# Designing a minibinder for a putative 3-methyladenine DNA glycosylase

How does a small protein grip a surface where positive charges lie among aromatic rings and exposed loop backbone? Charged and polar groups are already well served by water, so each one that a binder covers needs a suitable partner in return. This is the problem posed by a site on a putative 3-methyladenine DNA glycosylase, the target of an 89-residue helical minibinder. All structures and binding outcomes described here are computed predictions, not measurements.

Target sequence: MSPDPAPLPRSFFDRDPVEVAPELLGAHLRVDDVVVRLTEVEAYRGQGEDPGSHSYRGRTPRVESMWGPPGHLYLYFTYGMHWCANLVCWPPGRSGAVLLRAGEVIRGHDLVAARRAAVRPRDWTRGPARLTKALALDSSDDGSDALGSGRVAVSKREALPPSLIRSGPRVGVSGPGGDAVAYPWRFWVDGEPSVSAYRPGRRGRLAPDPAPRHEGSDPR

Starting binder sequence: GKRFILTDADYEDLEEDQGDLKSLVDYYAEKAGNPKVGKKLKKMVDDFFDKLLDDDKFLQEQYHKSPSIAQIVLNFLASIASLMKKYFM

Each trial makes a mutation in the binder and compares the result with the incumbent, the best design so far.

## Trial 1: D20G

What happens when D20, in the binder's first helix, loses its side chain?

D20G is predicted to be damaging, and the starting design remains the incumbent. The aspartate forms salt bridges with target R116, R130 and K133, whereas the glycine variant cannot be placed on the target with confidence. Leaving this positive cluster without its acid is a likely cause, although glycine may also loosen the helix.

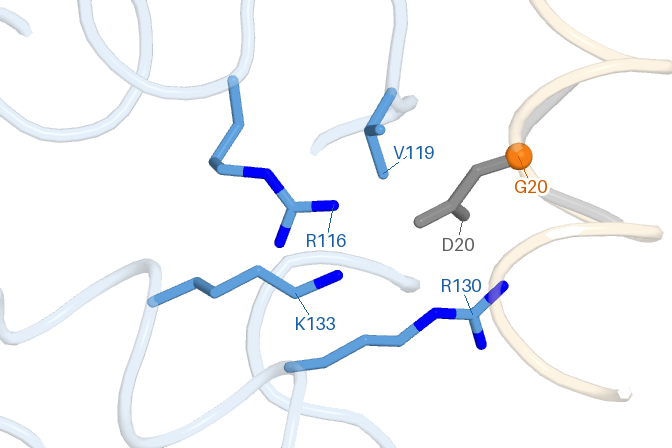
D20G laid onto the incumbent's pose, with the old side chain in gray, the new residue in orange and target R116, V119, R130 and K133 in blue. Here and below, any dashes link polar atoms that lie close in one sampled model; some don't hold up in repeat predictions, and the text doesn't count them.

## Trial 2: E12G

How does the binder fare with glycine at position 12 of the same helix?

Predicted affinity falls with E12G, so the glutamate stays. In the incumbent it pairs with target R101 and rests against target P128. Glycine has neither the charge nor the carbon chain for these contacts, which may be why no reliable binding arrangement emerges.

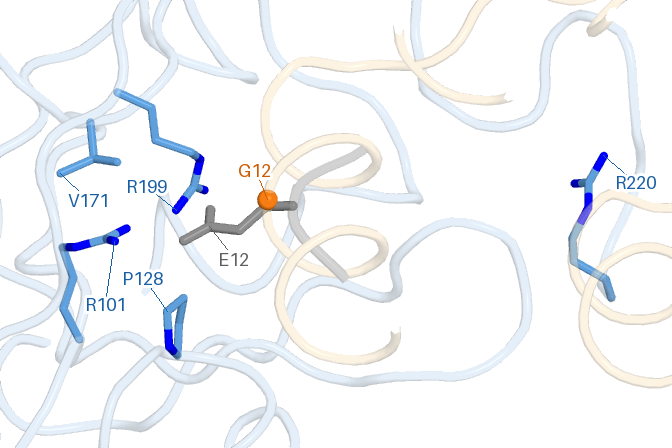
E12G with target R101, P128, V171, R199 and R220.

## Trial 3: L74F

What does an aromatic ring do in place of L74, in the binder's fourth helix?

The calculation disfavors L74F, and it is dropped. Leucine makes a nonpolar contact with target M81. Phenylalanine is also nonpolar, but it is larger and flat, so shape may be the difficulty. The variant's placement is too uncertain to reveal any particular clash.

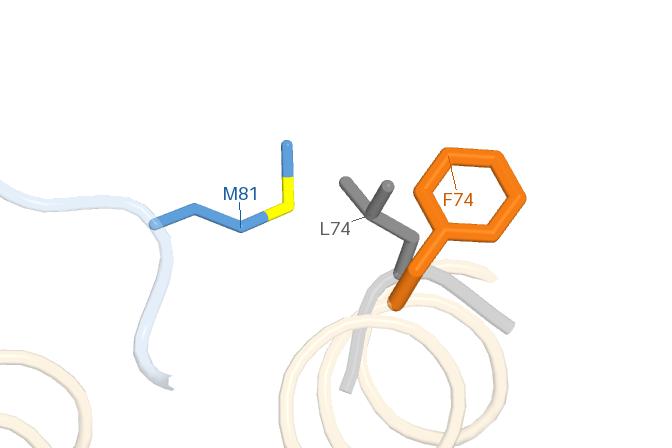
L74F beside target M81.

## Trial 4: D17Y

What follows from exchanging D17, in the first helix, for tyrosine?

D17Y is computed to be unfavorable and is not kept. The aspartate hydrogen-bonds to target Y79 and H82, lies against H82 and forms a salt bridge with target K133. Tyrosine is neutral and holds its hydroxyl much farther from the backbone, so it probably cannot reproduce this compact network. The model finds no dependable pose for the variant.

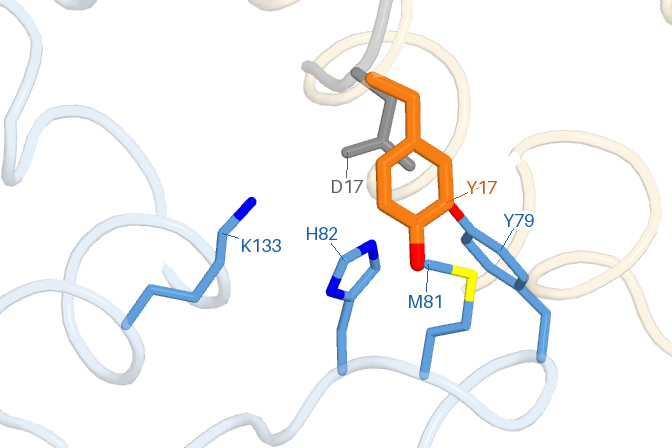
D17Y laid onto the incumbent's pose, with target Y79, M81, H82 and K133.

## Trial 5: E12D

What if binder position 12 keeps its charge on a shorter side chain?

The modelled interaction gets weaker with E12D, and the incumbent stands. As with glycine, a defined contact with target R101 and P128 gives way to an uncertain complex. Together, these results suggest that the position needs glutamate's reach as well as its charge. Both replacements are also poorer helix formers, which could contribute.

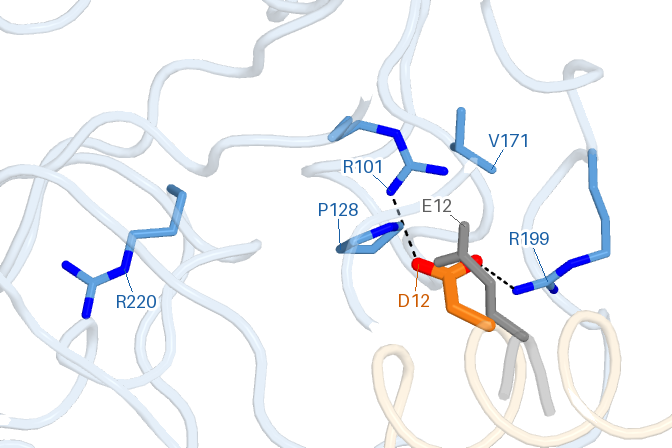
E12D with target R101, P128, V171, R199 and R220.

## Trial 6: D8K

How does a charge reversal near the start of the first helix affect the design?

D8K is predicted to be tolerated, but brings no gain and is not adopted. The aspartate lies along target G172, V173 and S174 and hydrogen-bonds to S174 and the R202 backbone, while its own backbone bonds to target R199.

Lysine stays against G172 and V173, but forms a salt bridge with target E42 and a hydrogen bond to the backbone of target V171. These new partners may offset both the lost bonds and the nearby positive charge of target R101.

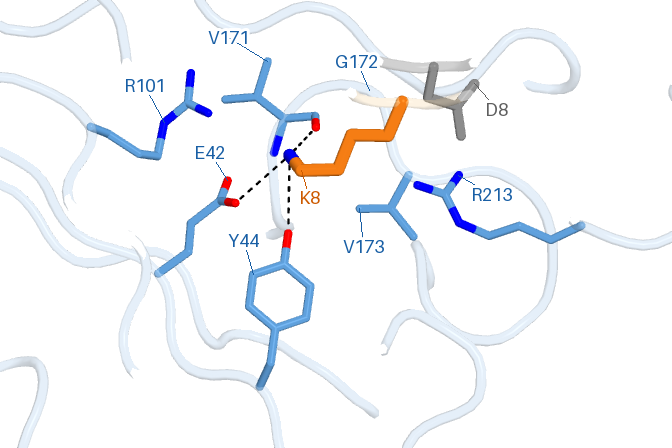
D8K with target residues including E42, R101, V171, G172 and V173.

## Trial 7: A70S

What is the effect of adding a hydroxyl to A70, in the fourth helix?

A70S lowers predicted affinity, so alanine is retained. Its methyl group sits against target G80 and M81, while the serine variant has no trustworthy docked structure. One reasonable inference is that this close contact would strip water from the hydroxyl without offering a hydrogen bond in return.

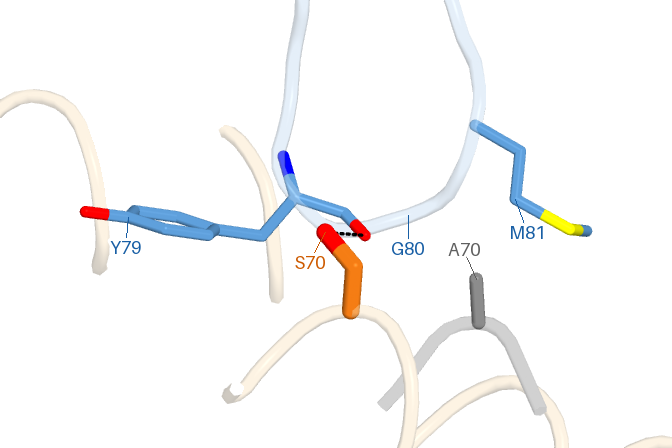
A70S with target Y79, G80 and M81.

## Trial 8: L24Q

What happens when L24, farther along the first helix, becomes glutamine?

Predicted affinity rises sharply with L24Q, and this variant becomes the incumbent. Leucine simply leans on target A118. Glutamine keeps that contact, extends it to target V119 and hydrogen-bonds to the backbone of target A117. An amide can satisfy exposed loop backbone as a hydrocarbon cannot, which plausibly explains much of the gain.

Elsewhere, binder F4, D13 and E15 gain packing against target P219, A129 and R199, respectively, and binder D8 loses its bond to the backbone of target R202.

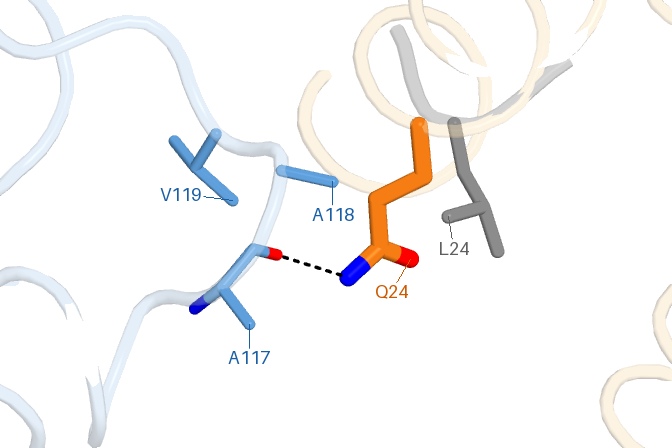
L24Q with target A117, A118 and V119.

## Trial 9: D13A

With Q24 in place, how does the design respond to alanine at position 13 of the first helix?

D13A is predicted to be advantageous and joins L24Q in the incumbent. The aspartate hydrogen-bonds to target T78 and touches T78, Y79 and A129. Alanine keeps only the packing against T78 and Y79. The hydrogen bond may not have repaid the cost of partly burying a charge, and alanine also suits a helix.

The binder shifts as well. Its K2 meets target L206, its R3 pairs backbone to backbone with target A207, and its F4 leaves target P219 for G204. The benefit may therefore extend beyond the mutated position.

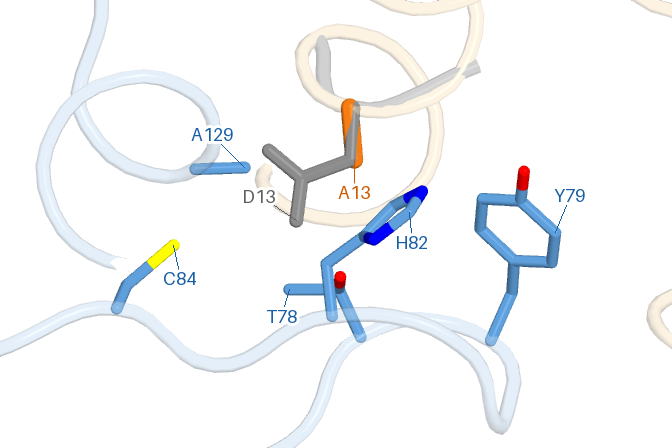
D13A with target T78, Y79, H82, C84 and A129.

## Trial 10: A9D

What comes of placing an acid at binder position 9, a helical turn earlier?

A9D leaves predicted affinity about the same, and the incumbent keeps alanine. Either residue contacts target Y76, and aspartate adds a hydrogen bond to target H54. Binder I5 also gains contact with target L206, and binder L6 a backbone bond with target R205. These additions bring no clear benefit, perhaps because removing water from the carboxylate costs about as much as they return.

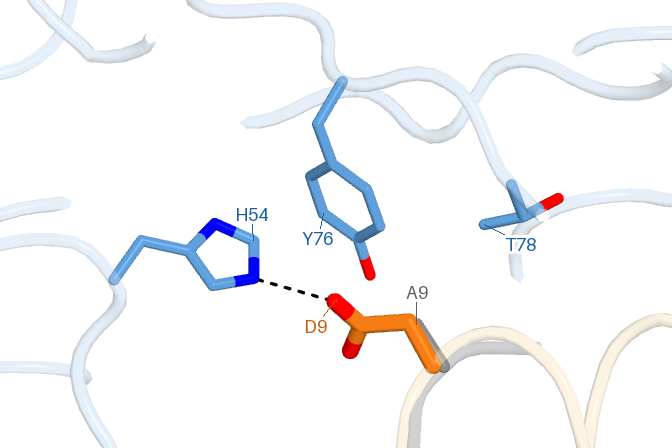
A9D with target H54, Y76 and T78.

## Trial 11: Y11R

How does arginine compare with tyrosine at position 11 of the first helix?

Y11R is computed to be roughly neutral and is not carried forward. Arginine lies against target R202, as tyrosine does, but brings positive charge close to both R202 and R205. The binder repositions, losing the contacts that its K2, R3 and F4 gained with D13A, while its T7 meets target P210 and its V73 meets target M81. This rearrangement may compensate for the repulsion.

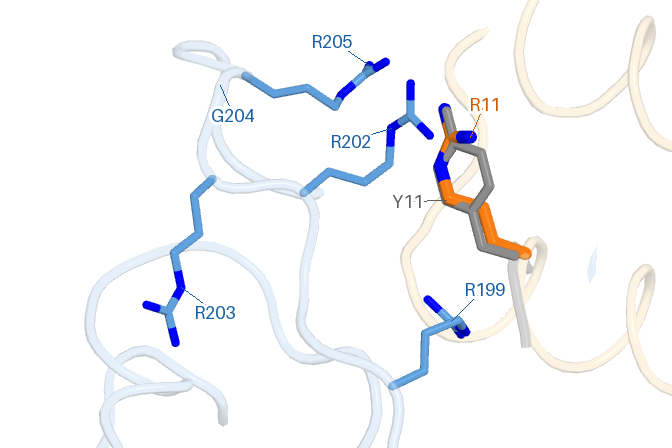
Y11R with target R199, R202, R203, G204 and R205.

## Trial 12: D54T

What happens when threonine replaces D54, in the binder's second helix?

The calculation neither favors nor disfavors D54T, so the incumbent is unchanged. The aspartate's salt bridge with target R202 disappears, and threonine only grazes R202 and R205. The backbone of binder L53 picks up a hydrogen bond to R202, which may make up the difference. The original bridge may also be worth little, as is common for ion pairs open to water.

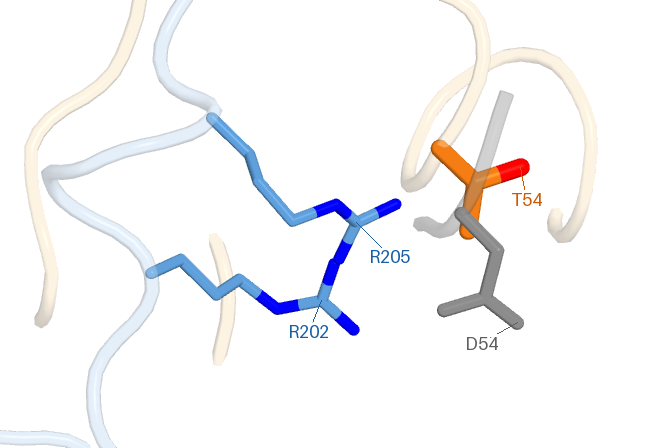
D54T with target R202 and R205.

## Trial 13: Q60F

What does phenylalanine do at position 60, in the third helix?

The modelled interaction is about as strong with Q60F as without it, and glutamine stays. Q60 has no consistent partner on the target, and the ring merely brushes target R205 and L206. The position seems too peripheral for the added nonpolar surface to be usefully buried.

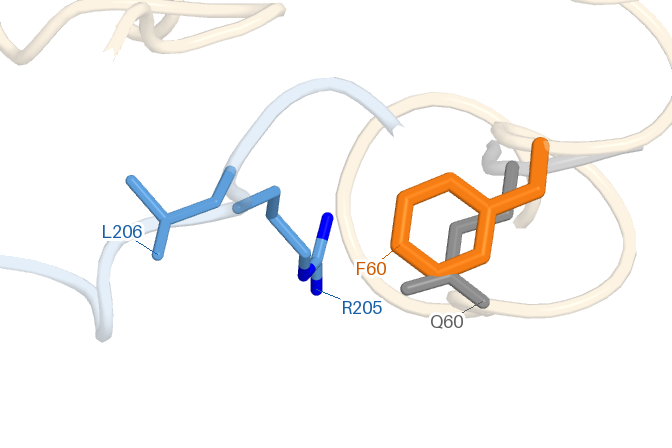
Q60F with target R205 and L206.

## Trial 14: I5A

What is the result of trimming I5, in the binder's N-terminal loop, to alanine?

I5A is predicted to be tolerated, without displacing the incumbent. Isoleucine rests on target A207 and shares a backbone hydrogen bond with target R205, whereas alanine makes only glancing contact with target R213. Binder K2 and F4 also lose packing on the target's G204 to L206 stretch, while binder I69 gains contact with target Y79. The pairing of these loops appears to contribute little overall.

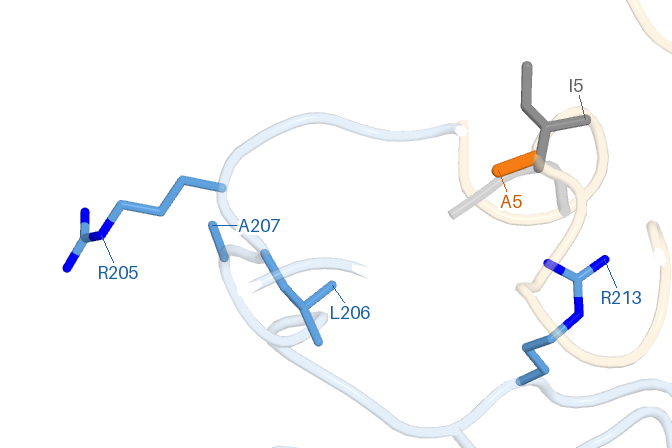
I5A with target R205, L206, A207 and R213.

## Trial 15: D20N

What if binder D20 is exchanged for an amide of nearly the same shape?

D20N is computed to be strongly unfavorable and is rejected. Asparagine hydrogen-bonds to target R116 and R130, but the salt bridges to those residues and to target K133 are gone. The binder moves, giving up N-terminal contacts with target G204, L206 and A207. Its F4 now meets target H214 and S217, and its D54 pairs with target R205.

Since asparagine preserves size and glycine does not, yet both are disfavored, the loss of negative charge is the simplest shared explanation.

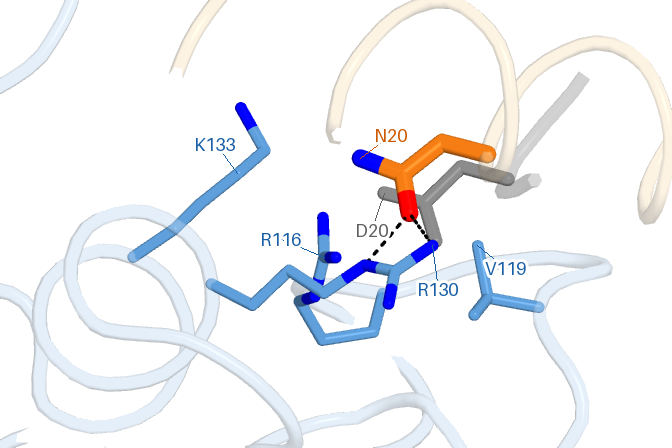
D20N with target R116, V119, R130 and K133.

## Trial 16: F4H

How does histidine perform in place of F4, in the N-terminal loop?

Predicted affinity holds roughly level with F4H, and phenylalanine is retained. The phenyl ring lies along target G204, R205 and L206, while the more polar histidine sits against target R203. Binder K2 loses its packing, and binder R3 and I5 lose their backbone bonds to the target. New contacts from the backbone of binder E16 to target R130, and from binder I69 to target Y79, may balance these losses.

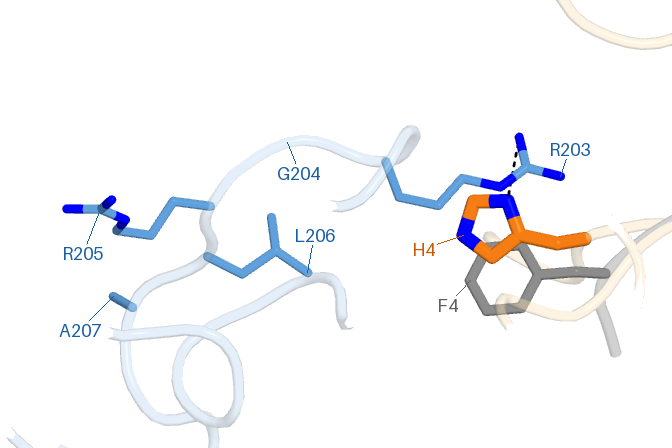
F4H with target R203, G204, R205, L206 and A207.

## Trial 17: F4N

What happens with asparagine at the same position?

F4N is predicted to make little difference, leaving the incumbent in place. Phenylalanine's packing along target G204 to L206 dwindles to a faint touch on R205 and L206, and binder I69 again meets target Y79. Taken with the histidine result, this suggests that position 4 does not require a large nonpolar side chain.

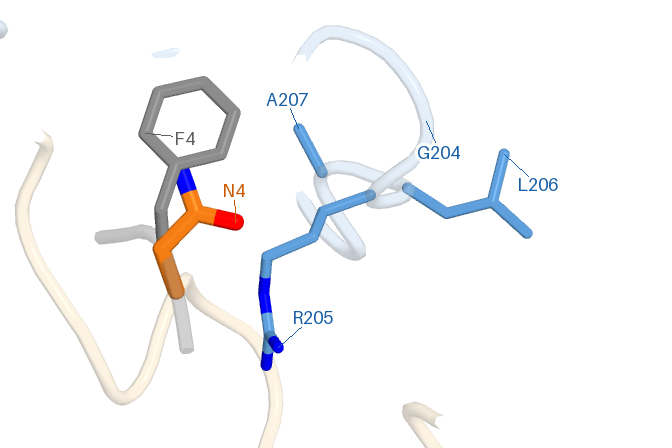
F4N with target G204, R205, L206 and A207.

## What this target wants from a binder

The best design overall carries D13A+L24Q. The calculation strongly favors it over the start and models its interface with confidence.

Final binder sequence: GKRFILTDADYEALEEDQGDLKSQVDYYAEKAGNPKVGKKLKKMVDDFFDKLLDDDKFLQEQYHKSPSIAQIVLNFLASIASLMKKYFM

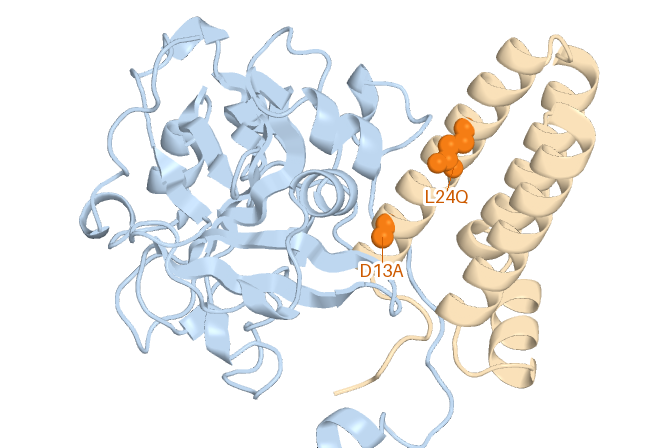
The whole final complex, with the target in pale blue, the binder in pale orange and the side chains of binder A13 and Q24 as orange spheres.

The predictions favor a first helix with precisely placed acids. Binder D20 faces the target cluster of R116, R130 and K133, binder D17 links target Y79, H82 and K133, and binder E12 reaches target R101. Acid is not preferred everywhere, however. Against target T78 and Y79, binder position 13 does better with alanine, and at binder position 24 a glutamine that can bond to the backbone of target A117 is much preferred to leucine.

On the fourth helix, the predictions favor nonpolar side chains of modest size near target G80 and M81, namely alanine at binder position 70 and leucine at 74. Binder positions 4, 5, 8, 9, 11, 54 and 60 accept the replacements tried with little computed change, even though most of them touch the target.

The changes to avoid, according to these predictions, are removing the charge at binder position 20, shortening E12, putting a bulky neutral ring at 17, adding a hydroxyl at 70 and enlarging L74 to phenylalanine.